# Side-chain recognition between a minibinder and phosphoglycerate mutase

The target was the 2,3-diphosphoglycerate-dependent phosphoglycerate mutase from Bacillales.

Target sequence: MLTIYLVRHGETQSNRENRLQGWKDSPLTDKGIKKAQLLGKRLSKIEFNAVYQSPIERVVKTAEYILSRRNIPTITEENLKEIGFGEWEGMTKEEVREKYKKENDNYWNAPHQYDHRPHKAEGLADFRNRVEDALKRILAENDSGNILIVTHGITIKAILAYIMDLPTEKFWDTPYIFNTSLTVFHWDGERFQFEMVDDTSHFEKDC

Starting binder sequence: MPRWEVQRAAADVVSAFERSGLYERFDGDLDAMAEEAYRRFGSKFPEVPAEELRRQIRALLEIWAAEGGEVPGYS

Computed backbone of the complex, before any changes:
Amino acid sequence: MLTIYLVRHGETQSNRENRLQGWKDSPLTDKGIKKAQLLGKRLSKIEFNAVYQSPIERVVKTAEYILSRRNIPTITEENLKEIGFGEWEGMTKEEVREKYKKENDNYWNAPHQYDHRPHKAEGLADFRNRVEDALKRILAENDSGNILIVTHGITIKAILAYIMDLPTEKFWDTPYIFNTSLTVFHWDGERFQFEMVDDTSHFEKDC
Amino acid sequence: MPRWEVQRAAADVVSAFERSGLYERFDGDLDAMAEEAYRRFGSKFPEVPAEELRRQIRALLEIWAAEGGEVPGYS
């Protein structure tokens, strides 16, 4: 049985400013770094076979803070990068809603009808296919033990949508995923089983 | 009930509540927001005990508000 520890990158400056990032990046905030270190302390006694991470710097840095001085094989997986937002990248949600009203409305309310082409973004079907392919490859490379996956918010929703067998129309019927929260599930070669979803127990409540 | 089922249900409710935009009506009143989120979207999970679900929704909304109350799952 394989156990998968699934983590969203830490809070970034763009997250604080409500800017879409996609393939563009911004630095982790001090809070993002601190929460990644708290998660690292929580995971410190788990023996990981490998770490799989998105190539995007905010993920790479988050994984570094989680792992600290641990020497675990770390594999960059291109297909774990965030959905590409194209011309929306760097815009606030308000700016996108004003400039791309139809595309934005469909993205959230009718994702199966979302048209990515006006803003040169990545389509949801292609995005889902590459994330599912990455997950299948990772599962095939690991028979048992523990692995860590560090990635992005929408990428985690695609993984969860795959596990829950959701059509694109229901893509947003997926859990809210906080930065550096912990989701854990098991794979036995046939079935997925959740252990925890969006767990924040390592967050400091009195800070 | 398994902890992950409560966690998933609460996180789904928070996701639906945020996507709806309804949080704007409450001016940051976390108790009122949690109650409305549960009322509107909690019925999807009738198997989850109401007290546990409401408590977890409220806890997640506290974190959501502390992180600026925006859509962190979209970057």

All structures and binding effects described here were computed rather than measured, and may be mistaken.

## 1. R3Y and W4L

Together, R3Y and W4L were expected to weaken the complex greatly. In the binder's first helix, R3 had formed a salt bridge with target D199, while W4 had lain against target F194, E195 and M196 and hydrogen-bonded to the F194 backbone. The mutant could not be placed reliably on the target. Losing the charge, the indole ring or both may have been responsible.

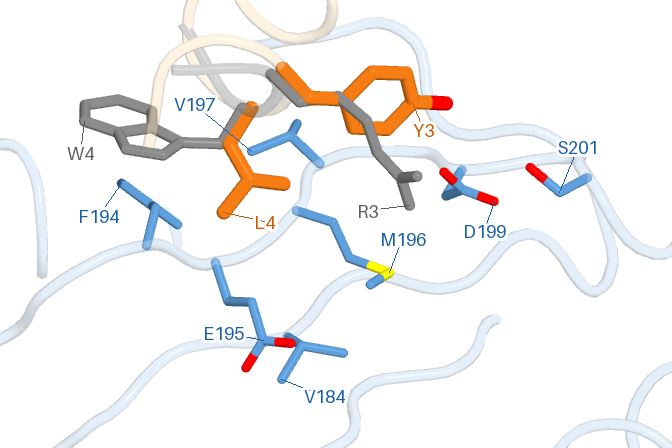
R3Y and W4L, laid onto the earlier pose near target F194, E195, M196 and D199, with old side chains gray, new ones orange and target residues blue. Only one of the repeated predictions is pictured each time, with dashes for its possible hydrogen bonds; the description keeps to bonds found in a majority of the models.

## 2. A11I and S75Y

Engineering in A11I and S75Y made the binder a far looser predicted partner than the starting design. Binder A11, in helix 1, had sat against target P175 and shared a backbone hydrogen bond with target Y176. The binder's terminal S75 had only grazed the target. No dependable binding mode emerged. Isoleucine may have crowded the closely paired backbones, but its effect could not be separated from that of tyrosine.

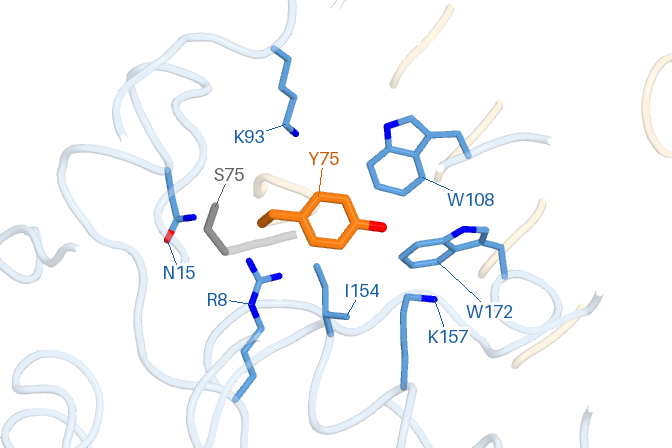
S75Y, shown with target R8, N15, K93 and W108.

## 3. K44Y and E67P

K44Y with E67P amounted to a large loss for predicted binding. Binder K44, in helix 3, had scarcely reached target D173, whereas E67, in helix 4, had formed a salt bridge with target K35. Proline removed that charge and might have distorted the helix, although the mutant's position was uncertain and neither edit was tried alone.

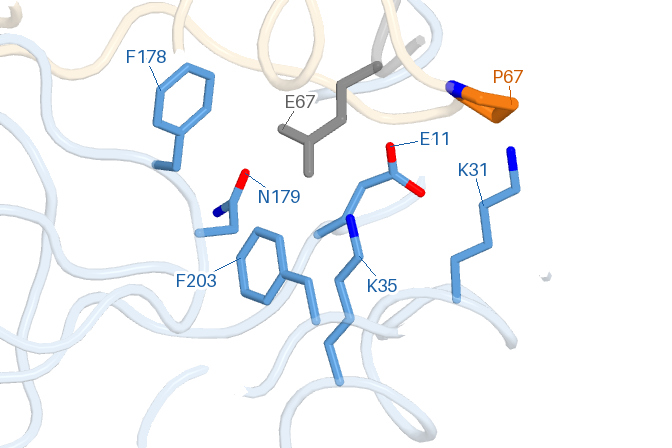
E67P, laid onto the earlier pose near target E11, K31, K35 and F178.

## 4. D12R

With D12R, the binder's modelled hold on the target loosened sharply. In helix 1, D12 had rested against target P175, and the arginine lay against target D173 instead. Binder S15 also lost its hydrogen bond to the target T174 backbone, and binder R19 its salt bridge with D173. In this setting, the long cationic side chain apparently unsettled its neighbours' contacts.

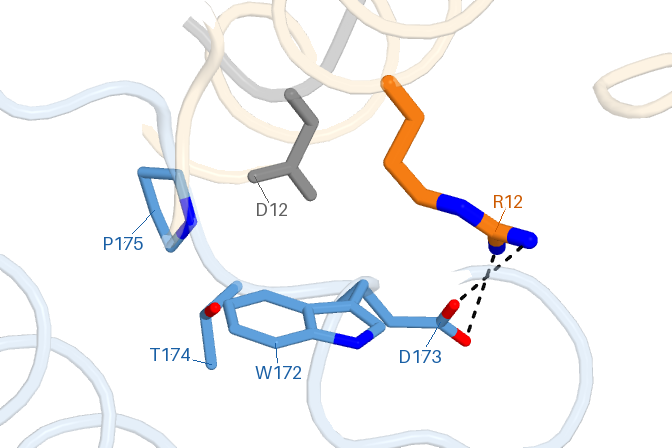
D12R beside target W172, D173, T174 and P175.

## 5. W4F and P72Y

After W4F and P72Y, the computed affinity was much lower, and the starting sequence remained the best design so far. Phenylalanine lacked the ring NH available to binder W4 for bonding to the target F194 backbone. Tyrosine replaced a compact loop proline that had touched target Y176. Without a trustworthy model of the complex, the loss could not be assigned to either edit.

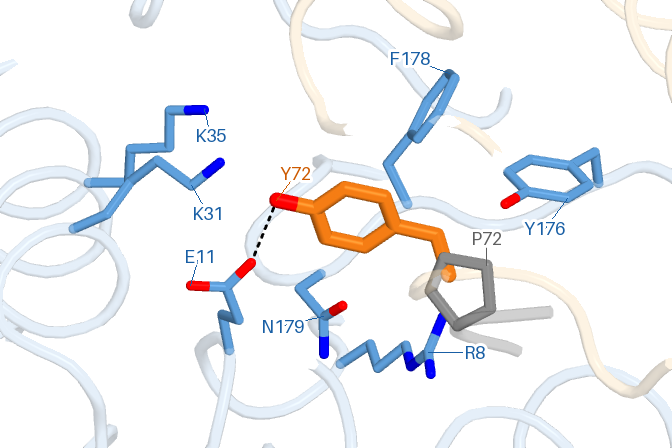
P72Y, shown with target R8, E11, Y176 and F178.

## 6. P72E

In a word, the prediction for P72E was better. The glutamate kept the loop's contact with target Y176, added packing and a salt bridge with target K157, and hydrogen-bonded to the target I177 backbone. Binder Y74 also gained contact with target Y107. Pairing an acid with the lysine was a plausible source of the gain, and P72E was carried forward.

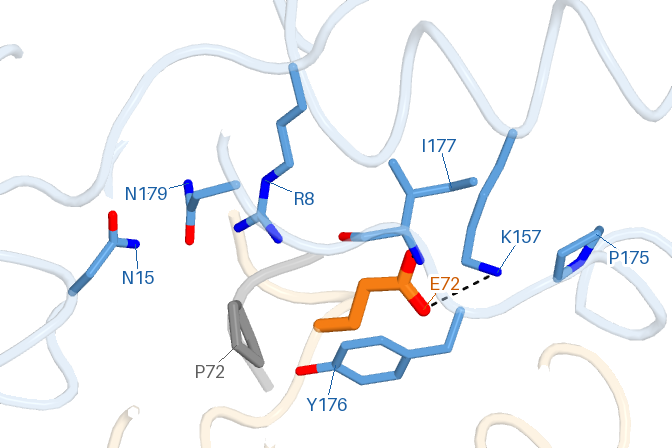
P72E beside target K157, Y176 and I177.

## 7. G73E

G73E was expected to weaken the complex relative to the P72E design. The loop glycine had made a hydrogen bond through its backbone to target Y107, whereas glutamate merely brushed target N18. Glycine can adopt backbone angles that other residues resist, and the loop may have relied on that freedom.

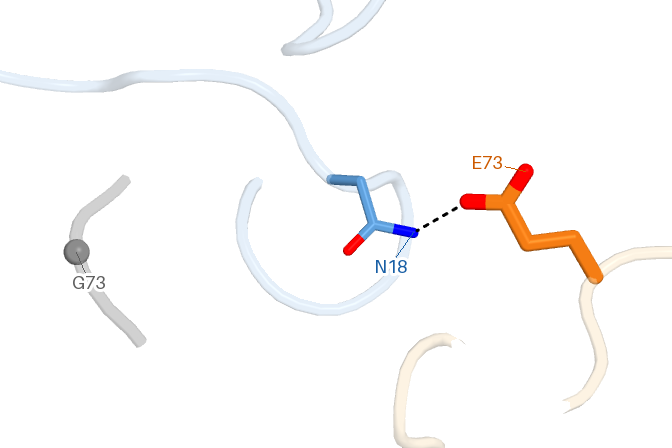
G73E near target N18, with the old binder laid onto the new pose.

## 8. Q7F

Once Q7F was introduced, the target was predicted to find the binder a much looser partner. Binder Q7, in helix 1, had packed against target M196 and V197 and hydrogen-bonded to target D199 and the V197 backbone. The mutant had no well-defined position on the target, perhaps because a bulky, rigid ring did not fit where glutamine had.

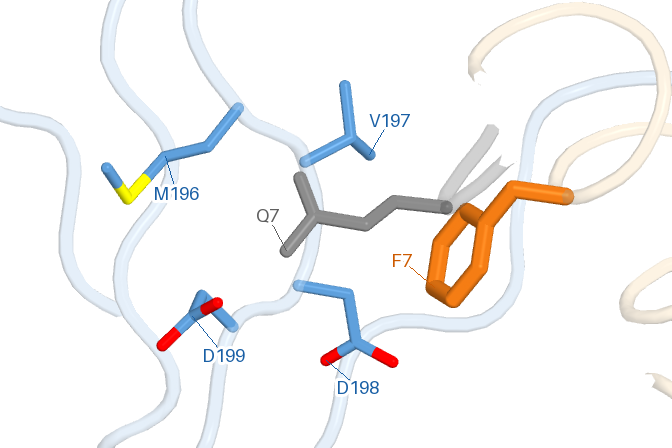
Q7F, shown with target M196, V197, D198 and D199.

## 9. E72D

E72D appeared to be a non-event for predicted binding. The shorter acid in the binder's loop retained the salt bridge with target K157 and the contact with target Y176, but lost the packing against K157 and the hydrogen bond to target I177. This suggested that charge mattered more than reach. E72 was retained.

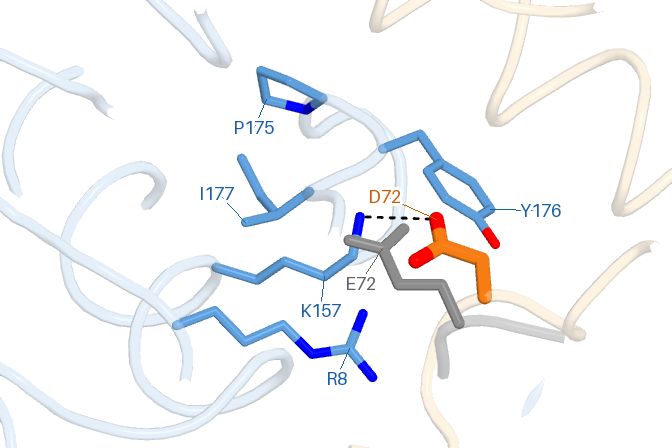
E72D beside target K157, Y176 and I177.

## 10. E70D

With E70D, the computed hold on the target loosened. Binder E70, in the same loop, had formed a salt bridge with target R8 and hydrogen bonds with target N15 and Y176, the latter through backbone. Aspartate paired with target K93 instead, while binder S15 lost its bond to target T174 and binder Y74 its contact with target Y107. Here the extra methylene seemed necessary to reach the original partners.

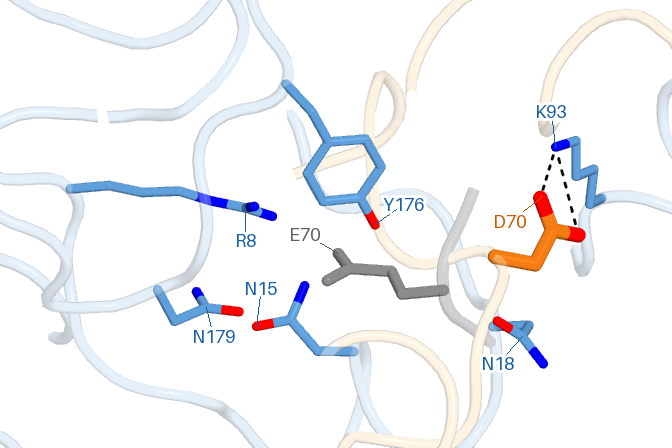
E70D among target R8, N15, K93 and Y176.

## 11. R8L

After R8L, the predicted affinity was higher. In helix 1, binder R8 had packed only against target V197. Leucine lay against both V197 and target P175, although binder D12 lost its own packing with P175. A branched hydrocarbon probably suited this nonpolar patch better than a charged side chain did. The mutant, carrying R8L and P72E, became the best design so far.

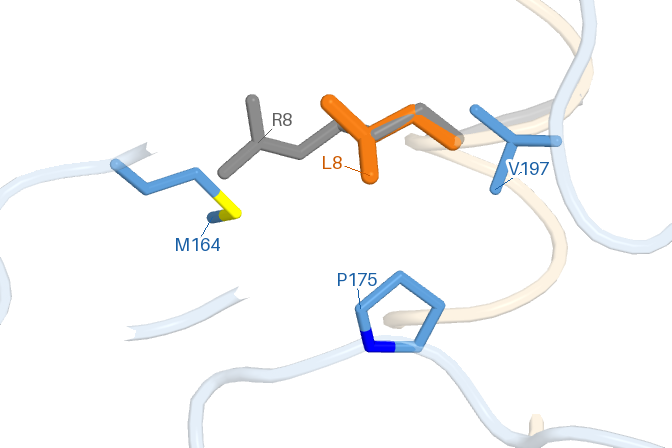
R8L beside target M164, P175 and V197.

## 12. E72D in the presence of L8

Summed up in a word, E72D was again neutral in the predictions. Aspartate preserved the salt bridge with target K157 and the packing against target Y176. Binder S75 gained backbone hydrogen bonds with target R8 and G153, without evident benefit. Either acid appeared to serve, and E72 stayed.

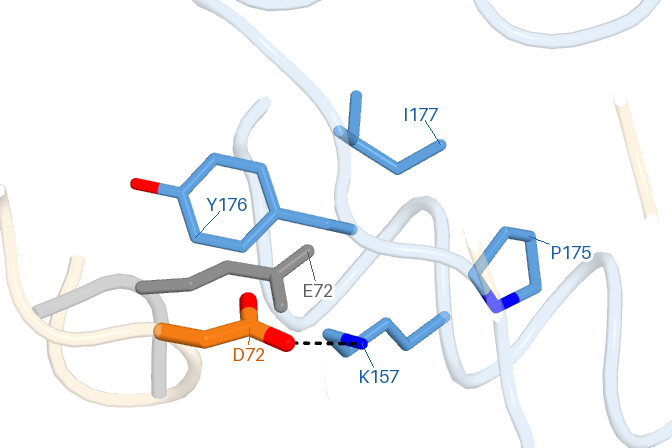
E72D, shown with target K157, P175, Y176 and I177.

## 13. D12R and E18L

D12R and E18L together were expected to strengthen the complex, and both were carried forward. These helix 1 positions had made only glancing contacts in the best design so far. Now R12 packed against target M164 and P175 and hydrogen-bonded to the target D173 backbone, while L18 lay against target Y176. Binder L8 also reached target F194. On the other hand, binder W4 and Q7 lost their packing with target M196, binder Y74 lost a hydrogen bond to target N104, and binder E67 approached the like-charged target E11.

D12R alone had fared badly in mutant 4, when binder position 8, one helical turn away, was also arginine. Leucine there may have relieved repulsion or crowding. However, E18L and P72E also distinguished the two mutants, so neither that explanation nor the benefit of R12 itself was established.

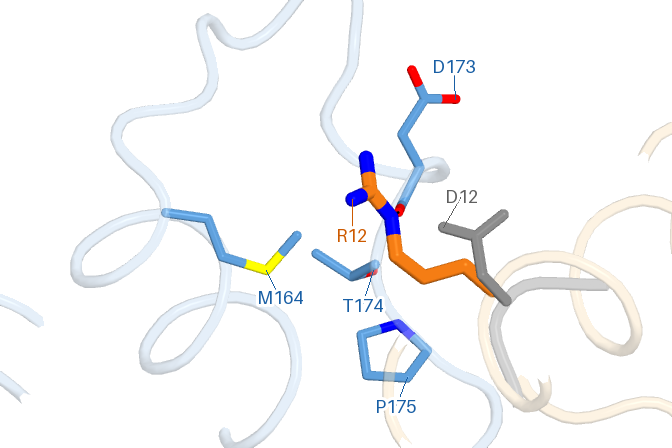
D12R beside target M164, D173, T174 and P175.

## 14. Q7I

Building in Q7I left the binder an essentially unchanged partner in the predictions. Isoleucine gave up the hydrogen bonds to target V197 and D199 and only skimmed V197. Packing shifted elsewhere: binder W4 regained target M196, for example, while binder I63 lost target T200 and F203. Read alongside Q7F, this suggested that position 7 tolerated lost hydrogen bonds more readily than aromatic bulk. Q7 was kept.

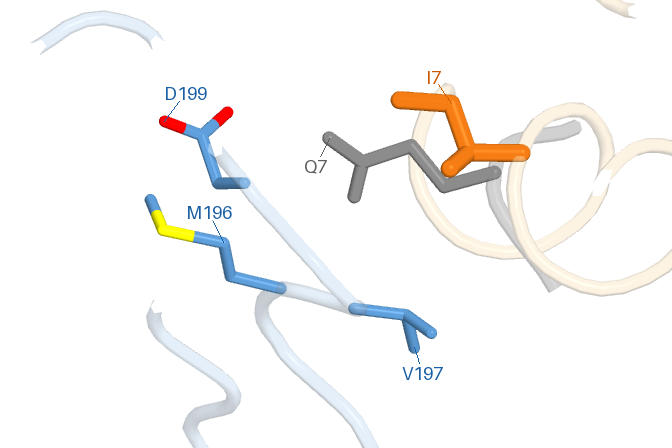
Q7I near target M196, V197 and D199.

## 15. S75N

On balance, S75N was neither a gain nor a loss for modelled binding. The binder's last residue exchanged a hydrogen bond to target N15 for bonds with target H9, R19, Q21 and G153. The richer contacts did not explain the flat outcome, although bonds made by a mobile chain end may be worth little. S75 remained.

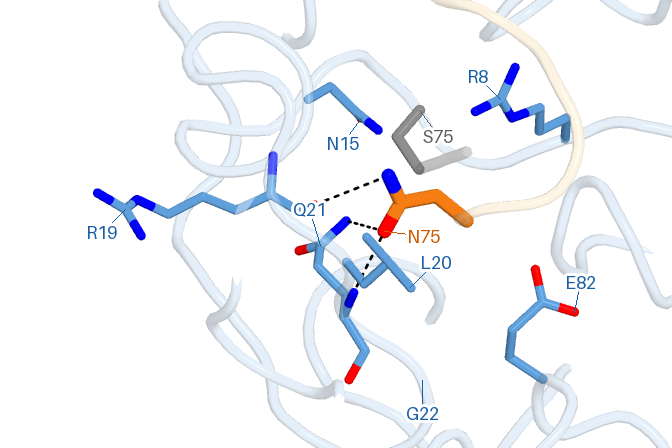
S75N among target N15, R19, L20 and Q21.

## 16. W4Y and Y74F

With W4Y and Y74F, the predicted hold on the target was about the same, and neither was adopted. In helix 1, Y4 still lay against target F194 and E195, hydrogen-bonding to target Q193 in place of the F194 backbone. In the loop, F74 kept contact with target K93 and W108, adding target L20 and a backbone bond with target Q21. Retaining aromatic rings probably preserved the main packing, though opposing effects could have cancelled.

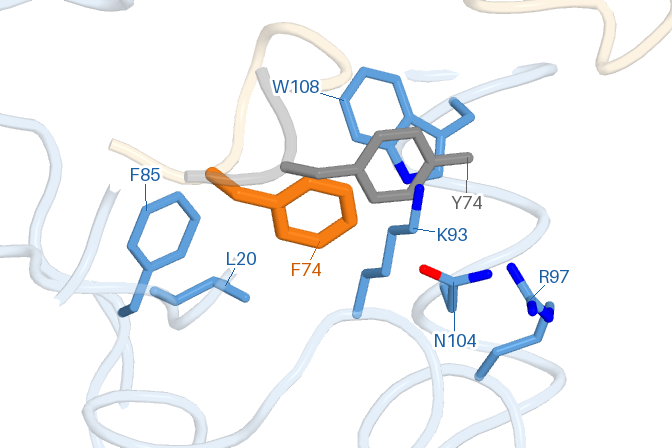
Y74F among target L20, K93, N104 and W108.

## 17. W64D

After W64D, the expected affinity was lower. Binder W64, in helix 4, had packed against the rings of target Y176 and F178. Aspartate still touched F178 and hydrogen-bonded to Y176, and binder Y74 regained its bond to target N104. These polar contacts apparently could not replace a broad aromatic surface.

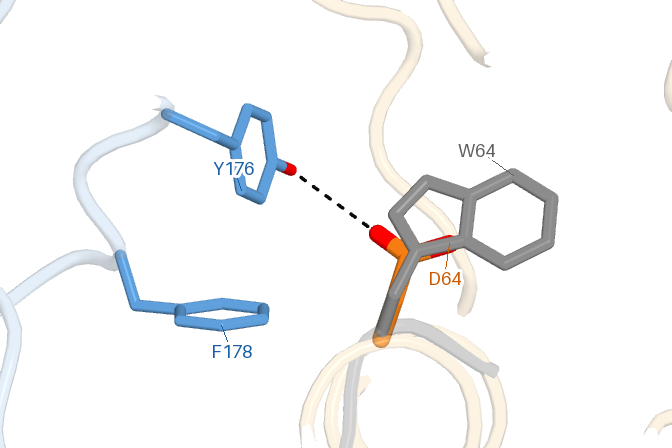
W64D beside target Y176 and F178.

## The final design and the target's preferences

The best design overall was mutant 13, which carried R8L, D12R, E18L and P72E. Its complex was modelled with confidence, and it was predicted to bind far better than the starting design.

Final binder sequence: MPRWEVQLAAARVVSAFLRSGLYERFDGDLDAMAEEAYRRFGSKFPEVPAEELRRQIRALLEIWAAEGGEVEGYS

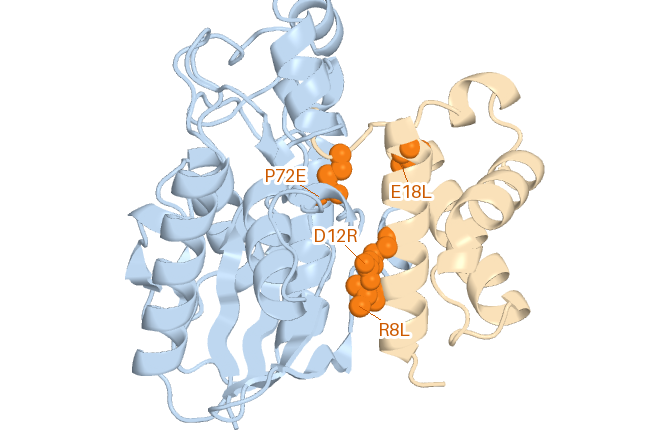
The whole final complex, with the target pale blue, the binder pale orange and the side chains that differ from the start as orange spheres.

The predictions favoured a first helix lying along target residues 172–176 and 194–199. It did best with leucine at binder position 8, against target P175, F194 and V197, and with R12 and L18 added together in that setting. Position 4 accepted tryptophan or tyrosine, both rings able to donate a hydrogen bond, and position 7 accepted glutamine or isoleucine. A small residue probably suited position 11.

In helix 4, the models favoured the large aromatic W64 against target Y176 and F178. In the binder's terminal loop, they favoured the reach of glutamate at 70, either acid at 72 facing target K157, and glycine at 73. Tyrosine or phenylalanine served at 74, and extra hydrogen bonds at 75 brought no clear advantage.

The predictions argued against phenylalanine at binder position 7, aspartate at 64 or 70, glutamate at 73, and arginine at 12 while 8 was still arginine. The pairs R3Y with W4L, A11I with S75Y, K44Y with E67P, and W4F with P72Y were also strongly disfavoured, although the share of each individual edit remained unknown.